Mutating a nanobody against a polymerase nucleotidyl transferase domain

The target was a polymerase nucleotidyl transferase domain-containing protein, possibly represented here by a single domain. Its binding site spanned helices, strands and loops, and mixed aromatic and aliphatic side chains with acidic and basic ones. The binder was a 117-residue nanobody.

Target sequence: MTEHYSKTIDEIVRRITEKISPLKVILFGSYAYGSPTKDSDIDLLVIKESSLPRHHRAKEVRRILRGMKVAVDIIVYTPEEIKKWEGVDTAFITGVLKKGKILYG

Starting nanobody: QVQLVESGGGLVQSGDSLRLSCTASGRLSIIKYVGWYRQAPGKRRELVADIYGKSITNYADSVKGRFTISRDNTKDTVYLQMNSLKPEDTAVYYCNAFDPQLMEEYWGKGTQVTVSS

Residues are numbered sequentially along each chain, not by an antibody scheme. All structures and binding changes below were predicted by computation, not observed in experiments. Each round mutated the working design, meaning the best one so far, and was compared with it. At the start, the nanobody's CDR1 and CDR2 loops reached the target's F28, G29, F92 and nearby aspartates, while CDR3 lay against R54, I75, Y77, W85 and F92.

The first round, L102->D in CDR3, underperformed in silico. The leucine had made a backbone hydrogen bond to target R54, and the mutant could not be placed on the target with confidence. Aspartate might seem a natural partner for arginine, but the original bond did not involve a side-chain charge. Leucine was retained.

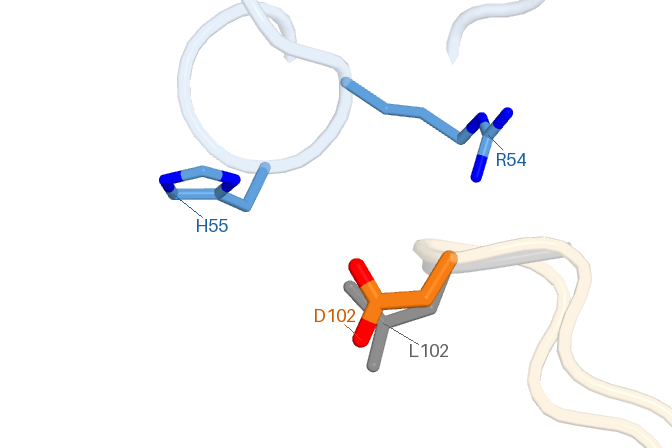
L102->D beside target R54 and H55, with the old side chain in gray, the new one in orange and target residues in blue. These views use one predicted model apiece and draw its polar contacts as dashes; only those that persist from model to model count as bonds in the text.

With Q101->I, also in CDR3, predicted affinity fell. The glutamine had hydrogen-bonded to the backbone of target I74, something an isoleucine side chain cannot do. That may have mattered, but the modelled complex was too uncertain to show new contacts, and the mutation was dropped.

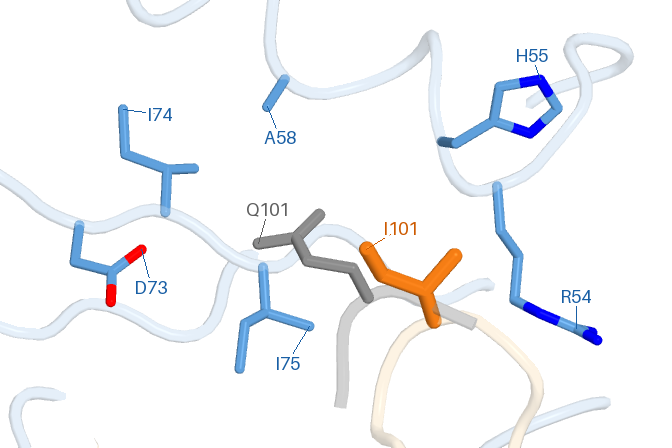
Q101->I with target R54, H55, I74 and I75.

E105->Q gave a predicted gain. This CDR3 glutamate had only grazed target T90, whereas the glutamine packed against W85. A neutral amide is probably easier to settle against a tryptophan ring than a carboxylate, which is costly to remove from water. The mutant became the working design.

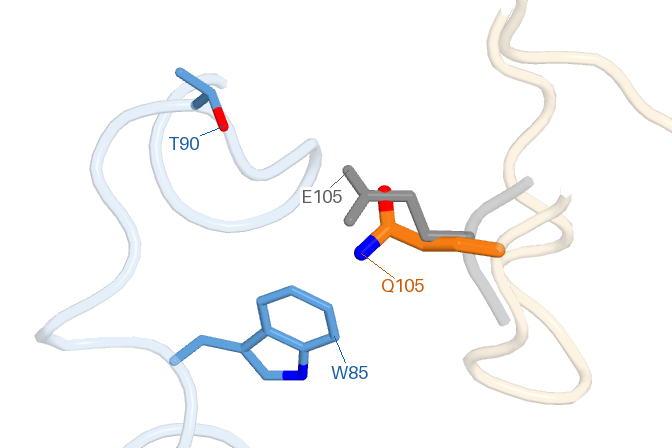
E105->Q near target W85 and T90.

The next round combined V34->L/P100->I and outperformed the working design in silico. Position 34, in CDR1, had no stable target contact as either residue. In CDR3, I100 kept the proline's packing on target I75 and F92 and its backbone hydrogen bond to Y77.

The differences lay elsewhere, because the nanobody shifted. Its Q101 now packed on target H55 and made hydrogen bonds involving the backbone to R54 and H55. Meanwhile, its K32 lost a salt bridge to target D41, Y52 a hydrogen bond to D43, and I56 its packing on S30. Replacing proline may have let CDR3 settle differently, but neither mutation was tested alone. Both were carried forward.

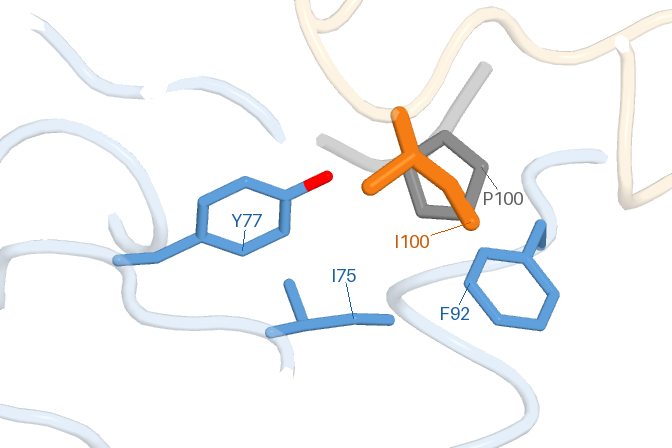
P100->I against target I75, Y77 and F92.

Y52->A, in CDR2, produced a large predicted loss. The tyrosine had packed on target F28 and F92 and hydrogen-bonded to D73, while alanine made no lasting contact. The nanobody moved, bringing its own Y33 to target F28 and D43 but losing the backbone bond between I100 and target Y77. The tyrosine therefore appeared to help position the whole binder.

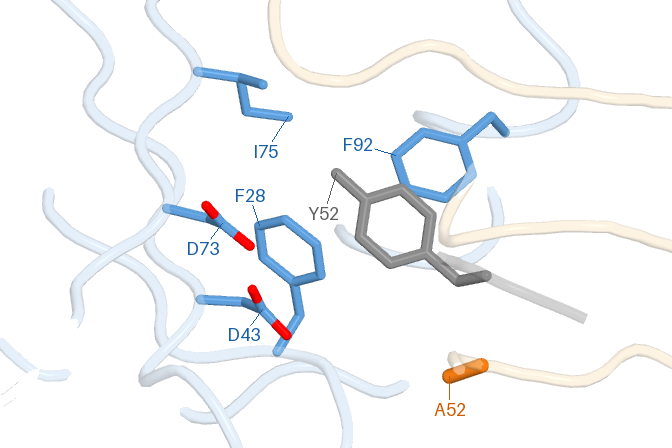
Y52->A with target F28, D43, D73, I75 and F92.

Y52->L was expected to reduce affinity. Leucine preserved the packing on target F28 and F92 but could not hydrogen-bond to D73, and the nanobody's Q101 lost its bond to the backbone of target H55. The penalty was milder than with alanine, suggesting that hydrophobic bulk supplied part of the tyrosine's value.

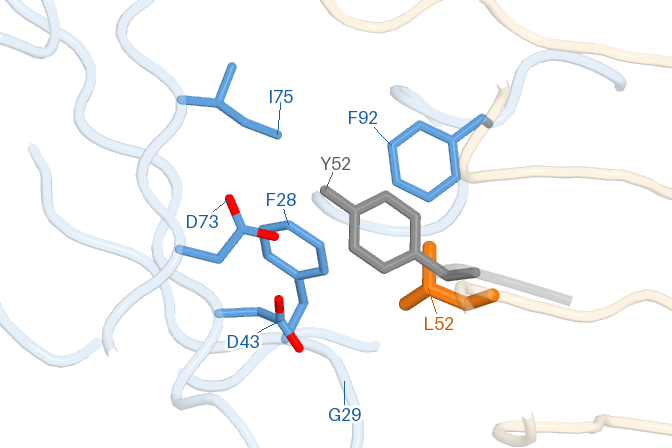
Y52->L among target F28, G29, D73 and F92.

Predicted affinity also fell with Y52->F. The ring packed on target F28, D43 and F92, but the hydrogen bond to D73 was gone, and Q101 in CDR3 lost hold of target H55. Since only the hydroxyl had been removed, that polar tip probably suited the acidic edge of this aromatic patch. Tyrosine stayed.

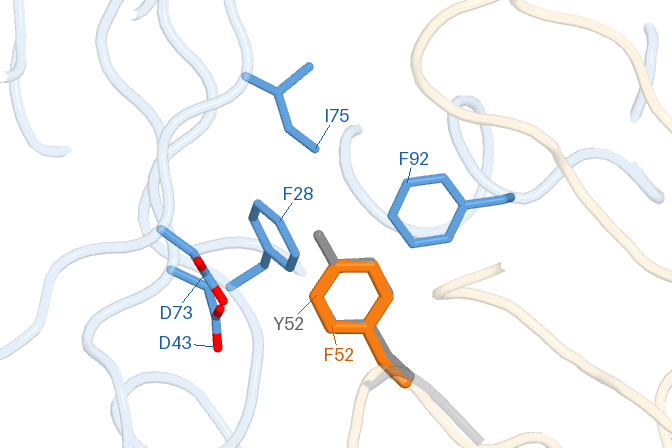
Y52->F with target F28, D43, D73 and F92.

For M103->E, in CDR3, the predicted loss was large. Methionine had packed against target R54, Y77, E81 and W85, and no reliable binding arrangement emerged for glutamate. A plausible explanation is that a flexible, neutral chain fitted between these residues, whereas a negative charge would be partly buried near E81.

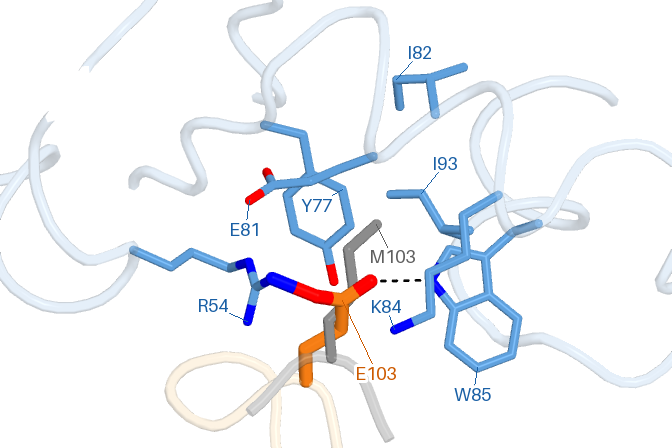
M103->E with target R54, Y77, E81 and W85.

Predicted affinity rose with I56->R in CDR2. The isoleucine had packed only on target G29. Arginine instead reached the acidic cluster, packing on D41 and D43 and forming salt bridges with both and with D73. Charge pairing could have contributed, as could simply removing the branched isoleucine. The working design now carried R56.

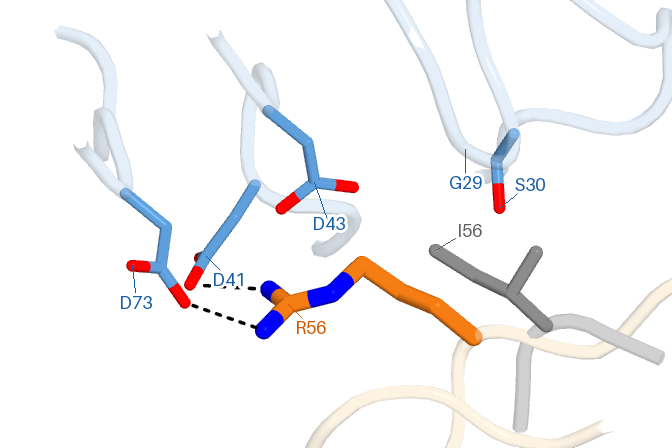
I56->R near target G29, D41, D43 and D73.

In this background, Y52->T underperformed by a wide margin in silico. The tyrosine had been lying against target F28, D43 and F92, and threonine merely brushed D43. The nanobody's Y33 picked up packing on target F28 and I75, but CDR3 lost contacts with R54, F92 and I93. A hydroxyl on a short side chain apparently could not stand in for the large ring, so Y52 was kept.

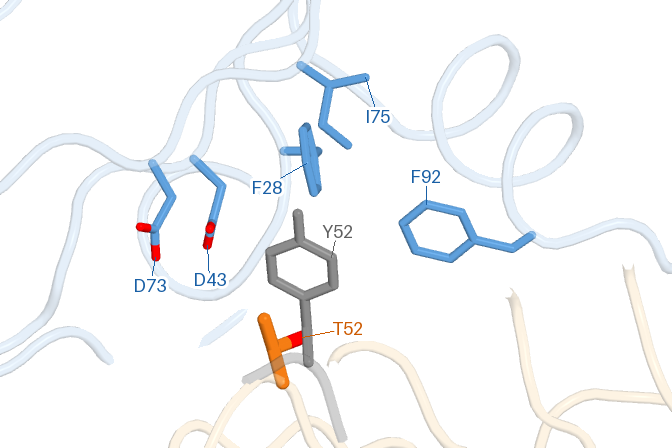
Y52->T with target F28, D43, D73 and F92.

R56->A brought a predicted gain. It gave up the salt bridges to target D41, D43 and D73 and returned to packing on G29. Elsewhere, the nanobody's D50 formed a salt bridge with target K99, while F98 lost its packing on I93 and Q105 its hydrogen bond to the backbone of T90.

These contacts did not fully explain the result. Exposed salt bridges often yield little once the costs of shedding water and immobilizing a long side chain are paid, and alanine may have fitted beside G29 more easily than isoleucine had. A56 entered the working design.

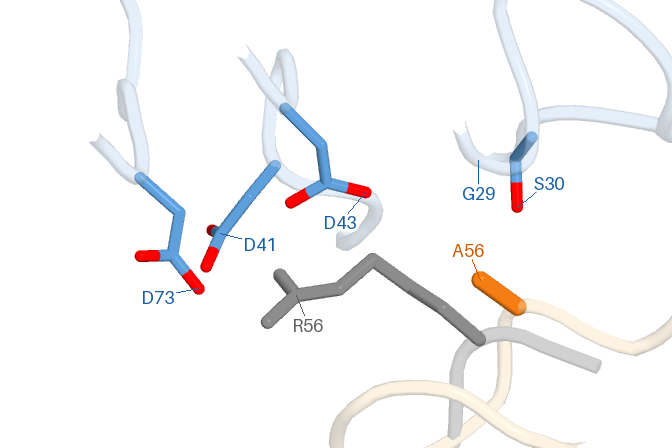
R56->A near target G29, D41, D43 and D73.

With M103->R, predicted affinity fell sharply. Methionine had been packing on target R54, Y77 and E81. Arginine still packed on R54 and Y77, formed a salt bridge with E81 and hydrogen-bonded to the backbone of V76, but it also brought a positive charge close to target R54 and R57. The nanobody shifted, and its R44 lost a salt bridge to target D89. Repulsion probably outweighed the new bonds.

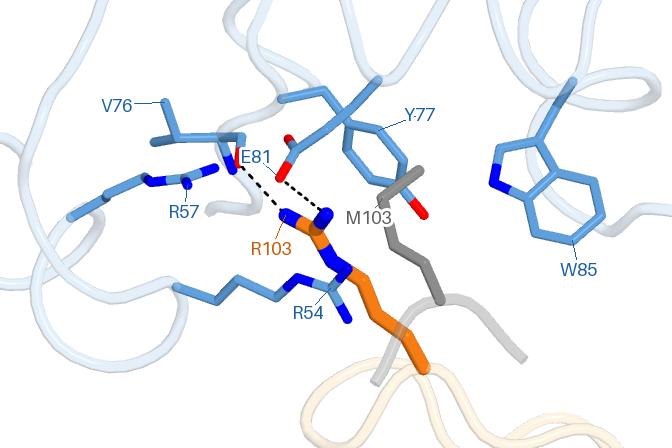
M103->R among target R54, R57, V76, Y77 and E81.

The pair Y33->M/Q101->Y was expected to reduce affinity greatly. In CDR1, methionine packed on target F92 as the tyrosine had. In CDR3, Y101 kept the backbone bond to target R54 and the packing on H55, but lacked glutamine's hydrogen bond to the H55 backbone. The salt bridge from nanobody D50 to target K99 also disappeared. The loss could not be assigned to either mutation, and neither was kept.

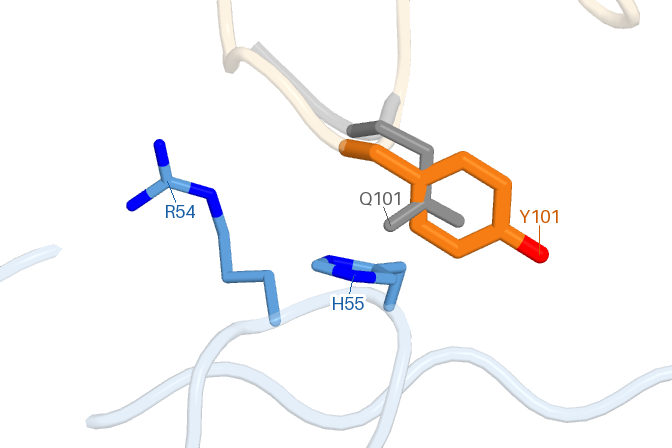
Q101->Y beside target R54 and H55.

M103->D led to a predicted loss. Aspartate packed on target R54, Y77, K84 and W85, hydrogen-bonded to Y77 and W85, and formed a salt bridge with K84. However, methionine's packing on E81 was gone, as was the backbone bond from nanobody I100 to target Y77. The new partners may have softened the penalty, but charge of either sign appeared to suit this position less well than methionine.

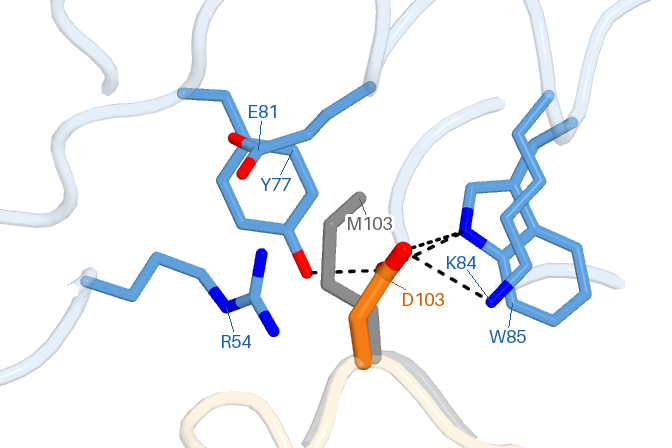
M103->D among target R54, Y77, E81, K84 and W85.

T57->I left predicted affinity essentially unchanged. This CDR2 threonine had only skimmed target G34, and isoleucine just skimmed S30 and G34, so the added hydrophobic surface had little to pack against. New hydrogen bonds from nanobody S55 to target S30 and from Q105 to T90 brought no clear benefit. Threonine remained.

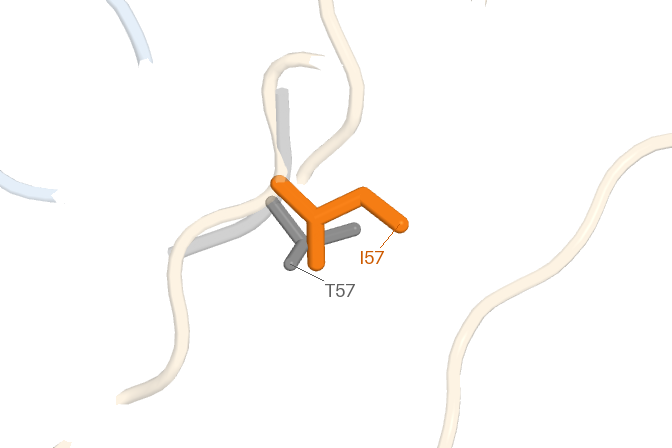
T57->I, with no target residue close enough to be drawn.

F98->Y, in CDR3, performed about the same as the working design in silico. Tyrosine kept phenylalanine's packing on target W85 and F92, and added packing and a hydrogen bond to Y77. Nearby, nanobody I100 traded its packing on target F92 for Y77. Gains and losses may have cancelled, and the mutation was not adopted.

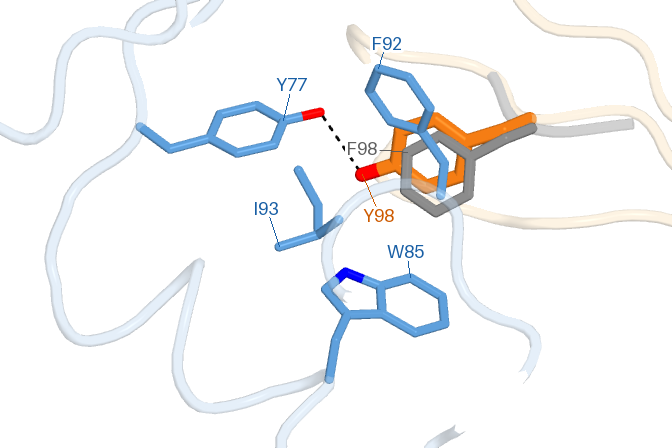
F98->Y with target Y77, W85, F92 and I93.

Y33->F, in CDR1, underperformed in silico. Both rings packed on target F92, and the mutant even gained hydrogen bonds from nanobody Y37 to the backbone of target T90 and from Y52 to D73. The contacts offered no explanation for the loss, and tyrosine was retained.

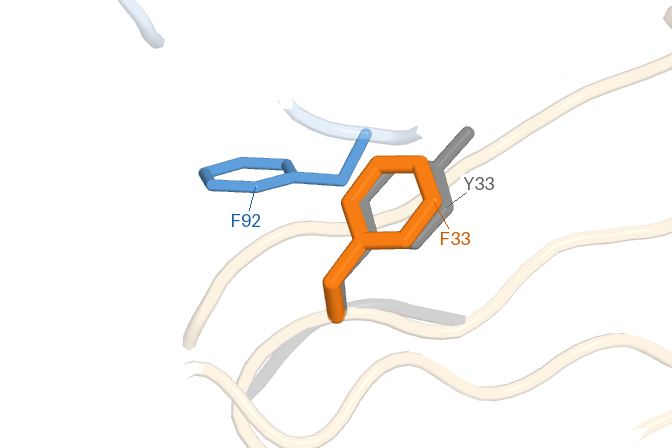
Y33->F against target F92.

The best design overall was the one reached with R56->A. Relative to the start it carried V34->L/I56->A/P100->I/E105->Q, with a large predicted gain and a confidently modelled interface.

Final nanobody: QVQLVESGGGLVQSGDSLRLSCTASGRLSIIKYLGWYRQAPGKRRELVADIYGKSATNYADSVKGRFTISRDNTKDTVYLQMNSLKPEDTAVYYCNAFDIQLMEQYWGKGTQVTVSS

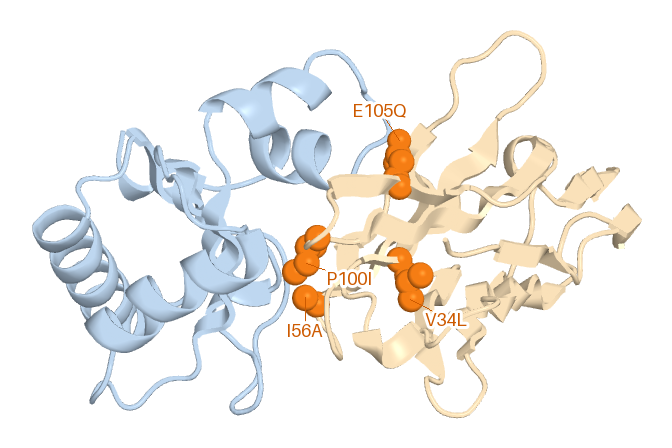
The final complex, with the target in pale blue, the nanobody in pale orange and side chains that differ from the start as orange spheres.

The predictions favored a binder that surrounded target F92 with aromatic and aliphatic side chains, here Y33, Y52, F98 and I100. Position 52, which also covered target F28, did best with tyrosine and worst with small residues, although its hydrogen bond to D73 was absent from the final model. Position 33 preferred tyrosine to phenylalanine, while 98 accepted either.

Along CDR3, the predictions favored I100, Q101 and L102, which made hydrogen bonds involving the backbone to target Y77, H55 and R54, with methionine at 103 against R54, Y77 and E81 and neutral glutamine at 105 against W85. In CDR2, alanine suited position 56 beside target G29, and position 57 showed no preference between threonine and isoleucine. The final model also paired nanobody K32, R44 and D50 with target D73, D89 and K99, though these positions were never mutated.

The changes to avoid, on these predictions, were shrinking Y52, replacing Q101 with isoleucine, and placing aspartate at 102 or a charge of either sign at 103. Added salt bridges were an unreliable guide to predicted affinity, and preserving the packing around the target's aromatic residues appeared to matter more.